# An antibody Fv against a PemK/MazF family toxin

A lone arginine stands among the acidic and hydrophobic loop residues that make up this binding site. The target is a type II toxin-antitoxin system PemK/MazF family toxin from Pseudonocardiales, possibly a single domain of it.

Target: MIRRGEVWAYKPVIPRPGISTLRLIVSADALNAAEHLNHVLAVHILDQDLESELLAPRIGEHGWALVTTVERVVRSRLIEKVGEATSAEIAQVTNGLRVALALDPPPA

Starting Fv: VH: QVQLQQPGSELVRPGASVKLSCKASGYTFTKKYMHWVKQRPGQGLEWIGNIYPEDGVTNYNEKFKRKATLTVDTSSNTAYMELSSLTSEDSAVYFCTVKHVQYWGQGTSVTVSS VL: DVVMTQTPLSLPVSLGDQASISCRSSQSVLEILGLIFFHWYLQKPGQSPKLLIYKASNRASGVPDRFSGSGSGTDFTLKISRVEAEDLGVYFCSQLNKNRPTFGGGTKLEIK

Here is the predicted structure of the unmutated complex.
């Protein structure tokens, strides 16, 4: 099962040289487990630091998760799990998504 | 305000080692790559390598991989570069720089002299 | 590695002249979200490089508007509309593809 916070290799429909093929899974595990849906939600992991901890936090040695790239990803295009984000890294990405999508802040 | 403090000079003997320091302030030290750059007199700038302070992961220019060792002390917000087996070719100014090489320390002048 | 070639190596000028410095990279400089990872610096004797233009075209804080940067891909230009004495020194370009910076060899702006 694909889980939130996992880093996966992605097979693009149209390969582009120099474009990252790593994705960080950001959908809730309830959605990830609903395999009748052919997709999950992920963000792109870039290979370049954008100097924004809010919008593009670092994910270990994999790169930087640019939260404004959140998109649906077809499950069959996720080829191989290559790693996981830490709990702190997931929390940072979650905060960036909340801001980028204008969601309510977490409960106090 | 980003500040990188480096000692002004080091005089060392051939064959010895030296450990250069770079004390950082004005930003989140653990969350930015620290880069090191060499400049010999009358020559350009050479990238030595970088380190990510949170996890200590390093990347080196192959030319310097057996010359330089990068470390950090996150409790004091200080980055270090150790240069080993010093020769006259290591006489240079060594800079630390951060945030995509936008902010620079003042550099440490290393002189290797018998 | 990305090789940065600056021309000219030396640029003699009279005060008040226009100056133009070129930097060419051996590979396309990284551009993400319209951000071009390319910078210009001015270095005076005995000092560290000081940021002049960041992200190809943005003046750093305190840099006069007589400085302008332009370019993308492999070709970059720094222009000084009216050279002043404080502008003399060595100019460097840099690129930062994949967090591995490389630098041009420098251009010395000096009085004729």
């Amino acid at each position: 099962m694909i889980r939130r916070g996992e880093v996966w290799a992605y097979k693009p429909v149209i390969p582009r040289p120099g474009i990252s093929t790593l994705r960080l899974i950001v959908s809730a595990d309830a959605l990830n487990a609903a395999e009748h849906l052919n997709h999950v939600l992920a963000v792109h992991i870039l290979d370049q630091d954008l100097e924004s901890e809010l919008l593009a936090p670092r994910i270990g040695e994999h790169g930087w998760a640019l939260v404004t790239t959140v998109e649906r990803v077809v499950r069959s295009r996720l080829i191989e799990k290559v790693g996981e984000a830490t709990s702190a890294e997931i929390a940072q990405v979650t905060n960036g998504l909340r801001v980028a999508l204008a969601l309510d802040p977490p409960p106090a | 305000q980003v500040q990188l403090q480096q000692p002004g000079s080091e005089l060392v003997r051939p064959g010895a080692s030296v450990k250069l320091s770079c004390k950082a302030s004005g930003y989140t030290f653990t969350k930015k790559y620290m880069h090191w750059v060499k400049q010999r007199p009358g020559q350009g700038l050479e990238w030595i390598g970088n380190i990510y302070p949170e996890d200590g992961v390093t990347n080196y220019n192959e030319k310097f991989k057996r010359k330089a060792t990068l470390t950090v002390d996150t409790s004091s917000n200080t980055a270090y570069m150790e240069l080993s087996s010093l020769t006259s070719e290591d006489s240079a100014v060594y800079f630390c720089t951060v945030k995509h090489v936008q902010y620079w320390g003042q550099g440490t002048s290393v002189t290797v002299s018998s | 590695d990305v090789v940065m070639t600056q021309t000219p190596l030396s640029l003699p000028v009279s005060l008040g002249d226009q100056a133009s410095i070129s930097c060419r990279s051996s590979q396309s400089v990284l551009e993400i979200l319209g951000l071009i990872f390319f910078h210009w610096y001015l270095q005076k004797p005995g000092q560290s490089p000081k940021l002049l233009i960041y992200k190809a075209s943005n003046r750093a804080s305190g840099v006069p508007d007589r400085f302008s940067g332009s370019g993308s891909g492999t070709d970059f230009t720094l222009k000084i509309s009216r050279v002043e004495a404080e502008d003399l020194g060595v100019y460097f370009c840099s690129q930062l593809n994949k967090n591995r910076p490389t630098f041009g060899g420098g251009t010395k702006l000096e009085i004729k």

All structures and binding effects here come from computation, not measurement. Numbering is sequential along each chain, and residues without a VH or VL label in the descriptions of contacts are the target's.

At the start, VH Y33, VH Y52 and VH D55 surround R58, the arginine, while VH H100 lies along D49 to E51. VL loops cover L46 to L50 and L66. Each candidate is compared with its parent, the best design so far.

## VH V to N at position 57, K to Y at 99

On the matter of these two substitutions, predicted binding suffers. In the parent, VH V57 rests against E61 and VH K99 against E51. The candidate has no reliable pose, so its contacts cannot explain the drop, and it is set aside.

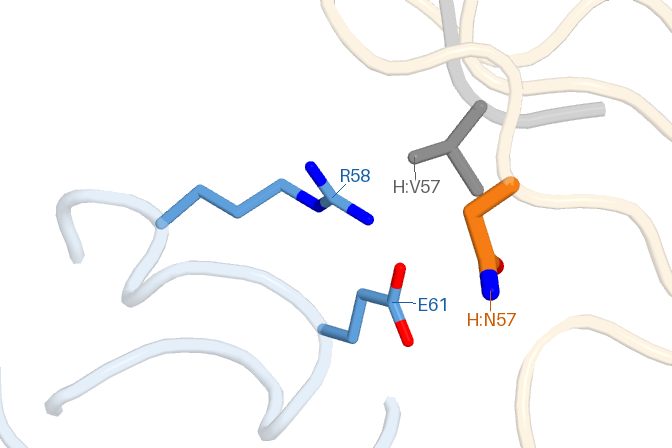
VH V to N at position 57 near R58 and E61, with the old side chain gray, the new one orange and target residues blue. The close-ups each come from a single predicted structure, whose polar contacts are dashed; the discussion ignores those that don't recur across predictions.

## VH K to N at position 31, Y to D at 52, K to Y at 99

The predicted effect of this trio is that binding gets much weaker. It replaces side chains that touch E53, R58 and E51, respectively. Losing two lysines beside an acidic loop may be costly, but the pose is too uncertain to tell. The parent stays.

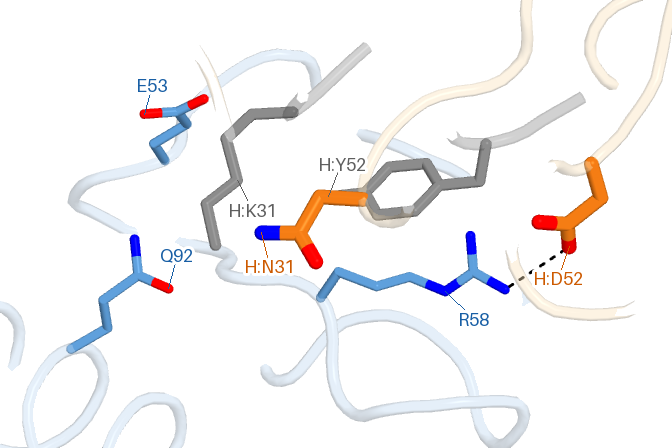
VH K to N at position 31 and Y to D at 52, with target E53, R58 and Q92.

## VH K to Y at position 99

This variant's predicted affinity for the target decreases. The substitution removes a positive charge next to E51, and no dependable pose shows where the ring goes. Tyrosine alone is thus unfavorable in the starting background, which remains the parent.

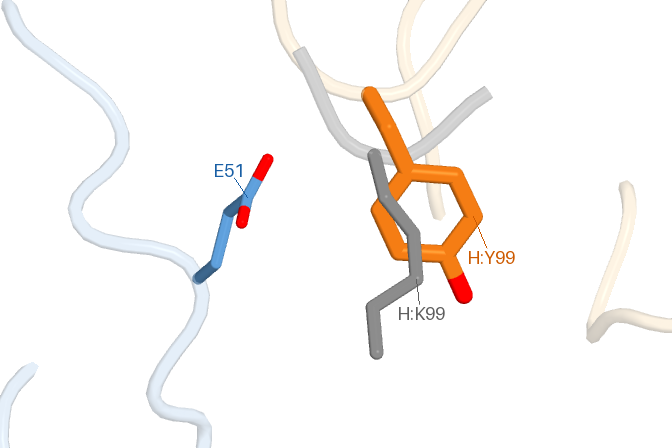
VH K to Y at position 99, with target E51.

## VH Y to L at position 33, Y to H at 52, V to N at 57

With these three substitutions, modelled binding improves. VH L33 keeps the tyrosine's contact with W64 but gives up its hydrogen bond to R58. VH H52 now hydrogen-bonds to R58 while still lying against it, and VH N57 only grazes R58 and E61.

Elsewhere, VH K32 gains a salt bridge with E51, VL N99 engages Q48 and the D47 backbone, and VL I32 leaves L46. Histidine may suit R58 by offering both a flat ring and an acceptor, though no substitution can be credited alone. All three carry forward.

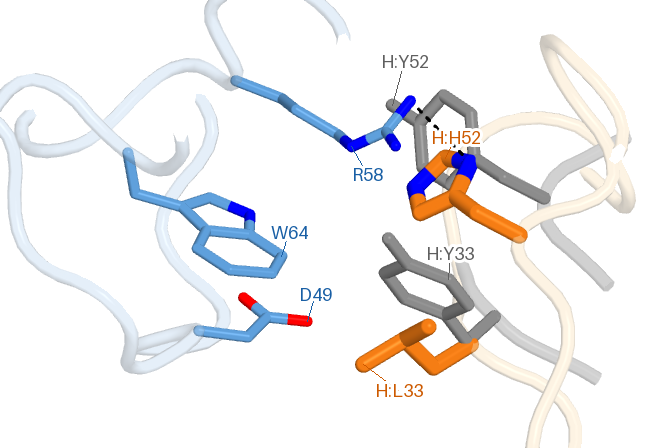
VH Y to L at position 33 and Y to H at 52, with target D49, R58 and W64.

## VH K to Y at position 31, L to N at 33; VL I to L at 32

The expected effect of this set is that binding gets far weaker. In the parent, VH K31 meets E53, VH L33 meets W64, and VL I32 sits against Q48 and L50. No trustworthy pose emerges to separate the three changes, and none is kept.

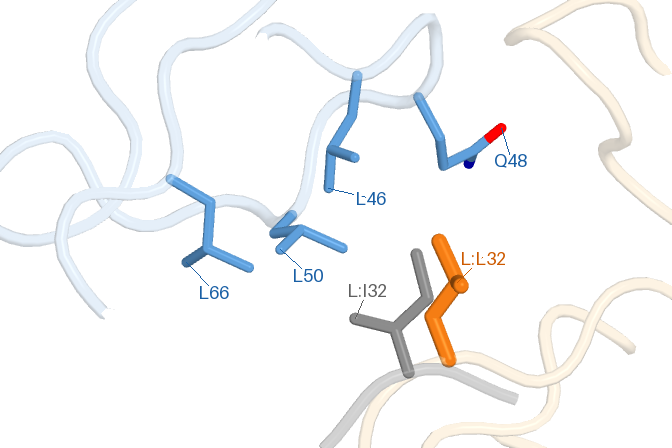
VL I to L at position 32, with target L46, Q48, L50 and L66.

## VL L to Y at position 30

The tyrosine variant's computed affinity increases. VL Y30 packs against Q48, as the leucine does. VL I32 trades its Q48 contact for L46, and VL N99 loses a hydrogen bond to Q48. A broad ring may cover the glutamine better while letting the isoleucine reach a hydrophobic partner. This becomes the parent.

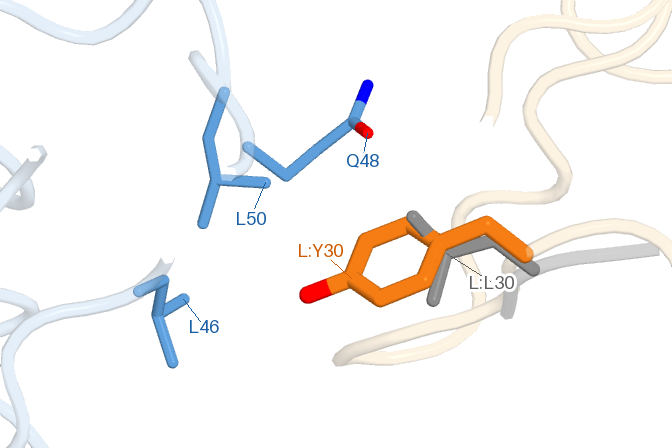
VL L to Y at position 30, with target L46, Q48 and L50.

## VH D to V at position 55; VL F to Y at 37

As for this pair, predicted binding suffers. VH V55 touches G60 in place of the aspartate's salt bridge with R58, while VL Y37 retains the contact with L50. Hydrogen bonds from VH H100 to E51 and from the VL N99 backbone to Q48 disappear, as does VL I32's contact with L46. The lost charge pair is a plausible cause, though not isolated here. The parent is unchanged.

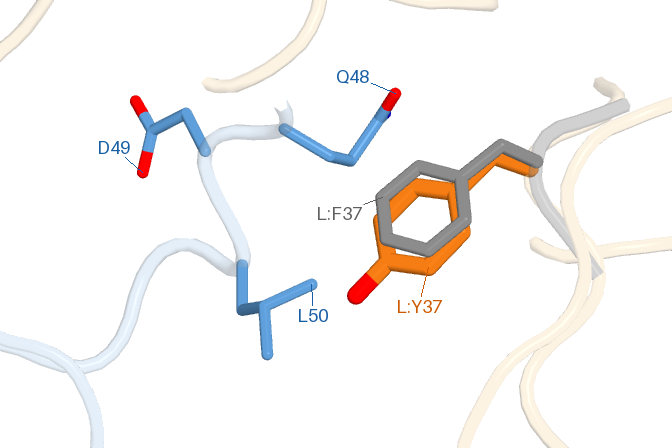
VL F to Y at position 37, with target Q48, D49 and L50.

## VH D to S at position 55

The modelled effect of serine here is that binding gets weaker. Short and neutral, VH S55 scarcely reaches R58, so the salt bridge goes. VH H52 also loses its hydrogen bond to R58 and VL I32 leaves L46, although VH K99 gains contact with E51. The aspartate probably helps hold the arginine in place for its neighbors, and it is retained.

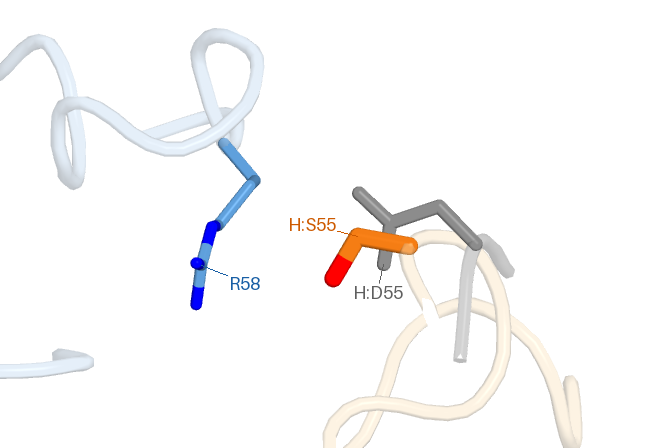
VH D to S at position 55, with target R58.

## VH K to Y at position 99; VL L to V at 96

This double variant's predicted affinity increases. VH Y99 packs against E51, which the parent's lysine only brushes, and VL V96 preserves the backbone hydrogen bond to Q48. VH Q102 gains a hydrogen bond to E51, VH K32 one to its backbone, and VH E54 a salt bridge with R58. In exchange, VH L33 loosens from W64, and VH H100 loses its L50 contact and a hydrogen bond to E51.

The same tyrosine is unfavorable in the starting design, so the gain may depend on the valine, the intervening substitutions or both. The pair carries forward.

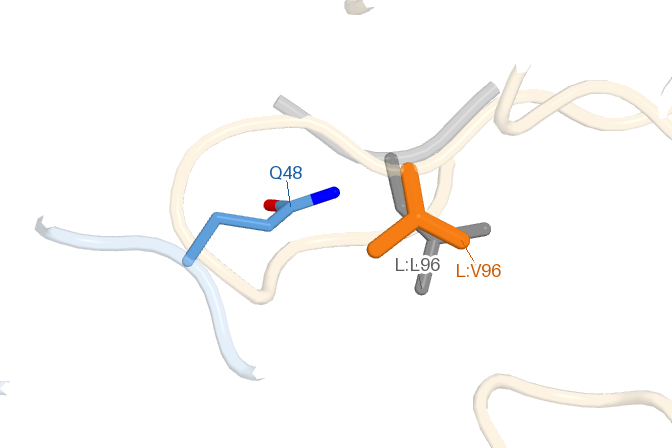
VL L to V at position 96, with target Q48.

## VH N to S at position 57

On the matter of this substitution, modelled binding is essentially unaffected. VH S57 keeps the contact with E61 and adds a hydrogen bond to R58, while VH L33 returns to W64. Perhaps another partner adds little to an already well-paired arginine. The parent keeps its asparagine.

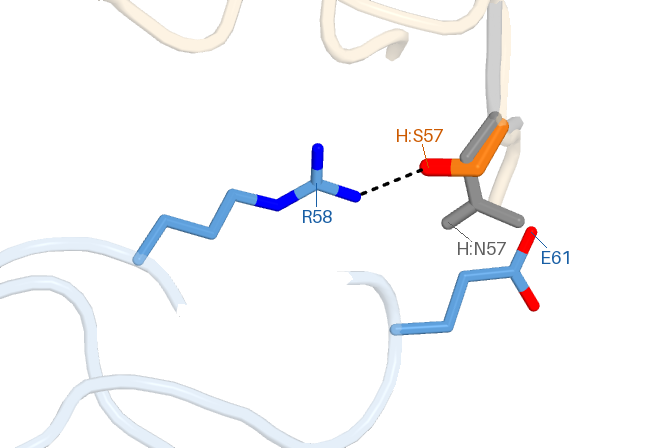
VH N to S at position 57, with target R58 and E61.

## VH D to F at position 55, Y to K at 99; VL F to E at 37

These substitutions are expected to make binding much weaker. VH F55 lies against R58 and G60, ending the aspartate's like-charge approach to E61 but also its salt bridge. VH K99 still touches E51, whereas VL E37 barely meets Q48, D49 and L50.

VH E54 loses its R58 salt bridge too, and backbone hydrogen bonds with E51 break, despite a new bridge from VH K32. Stripping R58 of acidic partners and replacing a hydrophobic contact at L50 with a charge could both contribute. The candidate is dropped.

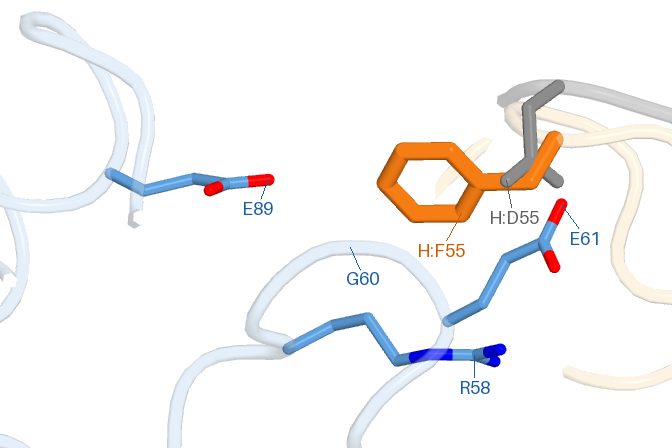
VH D to F at position 55, with target R58, G60, E61 and E89.

## VH K to S at position 31; VL V to Y at 96

This variant's computed affinity decreases sharply. VH S31 hydrogen-bonds to E53, where the lysine only packs, and VL Y96 adds packing on Q48 to its backbone bond. VL K98 gains a salt bridge with D47. VH H100 shifts from packing on D49 toward L50 and E51, while VH K32 and VH Q102 lose their hydrogen bonds with E51. These mixed changes do not explain so large a drop. The parent stays.

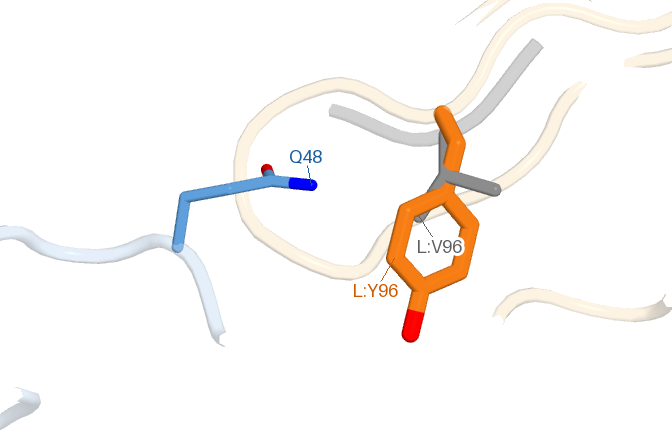
VL V to Y at position 96, with target Q48.

## VH N to V at position 57; VL N to Y at 99

With this pair, predicted binding suffers badly. The parent's VH N57 touches E61, while VL N99 nestles against Q48 and W64 and hydrogen-bonds with Q48 and the D49 backbone. Valine is accommodated at VH 57 in the starting design, so suspicion falls on the bulky tyrosine, but there is no credible pose to confirm this. Neither substitution is kept.

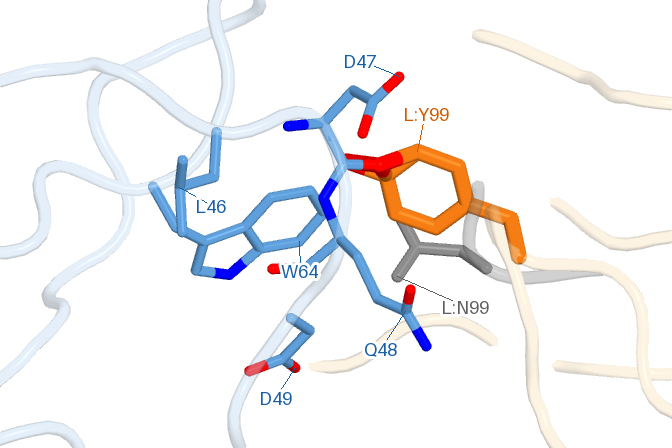
VL N to Y at position 99, with target L46, D47, Q48, D49 and W64.

## VH K to H at position 32, H to F at 52, N to I at 57

The predicted effect of these three is that binding gets weaker. VH H32 loses the lysine's hydrogen bond to the E51 backbone and only skims E53. VH F52 still lies against R58 but cannot hydrogen-bond to it, and VH I57 keeps the E61 contact. The VH E54 salt bridge goes and VL I32 leaves L46 and L66, though VH L33 regains W64. The lost polar bonds may matter, but the causes are not separated. The parent is retained.

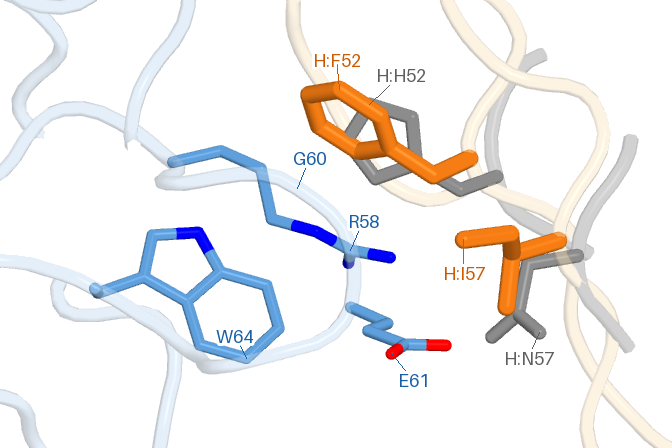
VH N to I at position 57 and H to F at 52, with target R58, G60, E61 and W64.

## VH L to R at position 33

The arginine variant's predicted affinity falls steeply. The leucine lightly touches D49 and W64, whereas VH R33 brings a positive charge close to R58. VH K32 gains packing on E51, but VH E54 loses its bridge with R58, and VH Q102 and VL K55 lose their bonds to E51. Repulsion probably unsettles both polar clusters. The leucine stays.

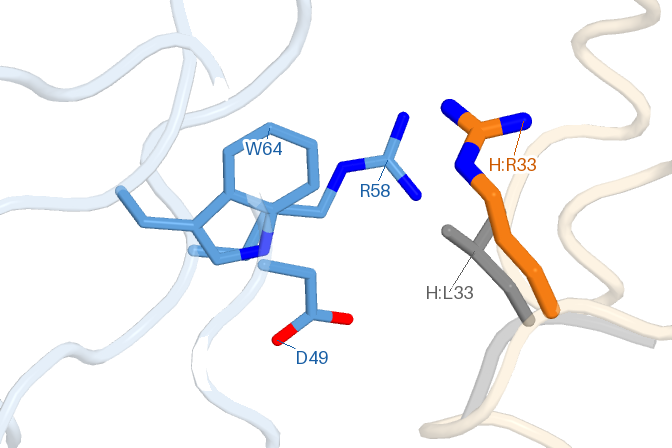
VH L to R at position 33, with target D49, R58 and W64.

## The resulting design

The best design combines VH L33, H52, N57 and Y99 with VL Y30 and V96. Its modelled interface is confident, and its predicted binding is far better than the start's.

Final Fv: VH: QVQLQQPGSELVRPGASVKLSCKASGYTFTKKLMHWVKQRPGQGLEWIGNIHPEDGNTNYNEKFKRKATLTVDTSSNTAYMELSSLTSEDSAVYFCTVYHVQYWGQGTSVTVSS VL: DVVMTQTPLSLPVSLGDQASISCRSSQSVYEILGLIFFHWYLQKPGQSPKLLIYKASNRASGVPDRFSGSGSGTDFTLKISRVEAEDLGVYFCSQVNKNRPTFGGGTKLEIK

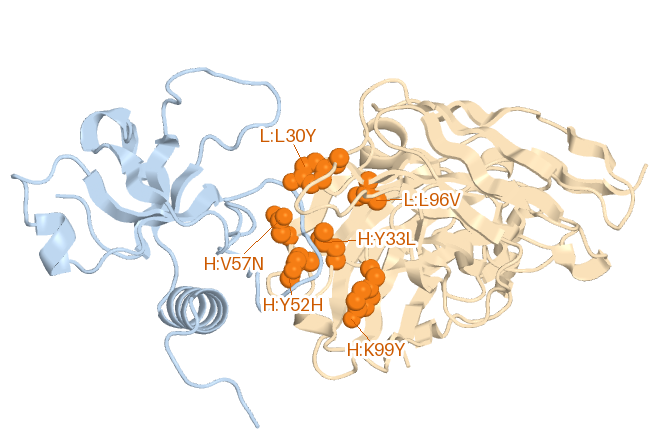
The final complex, with the target pale blue, the binder pale orange and side chains that differ from the start as orange spheres.

## What this target wants

The predictions favor acidic and hydrogen-bonding partners around R58: VH D55, VH E54 and VH H52. They disfavor neutralizing VH 55 or placing arginine at VH 33. Beside E61, either asparagine or serine serves at VH 57.

Along D49 to E53, the favored design uses VH H100 for backbone bonds and surrounds E51 with donors and positive charges from VH K32, VH Q102 and VL K55. VH K31 rests on E53. Tyrosine at VH 99 is favored only in combination with other changes.

At Q48, the predictions favor tyrosine at VL 30, with backbone hydrogen bonds from VL 96, 98 and 99. Tyrosine at VL 96 or 99 appears only in much poorer combinations, so the smaller valine and asparagine are safer. Hydrophobic side chains at VL 32, 33 and 37 cover L46, L50 and L66, and this patch is probably best kept free of charge.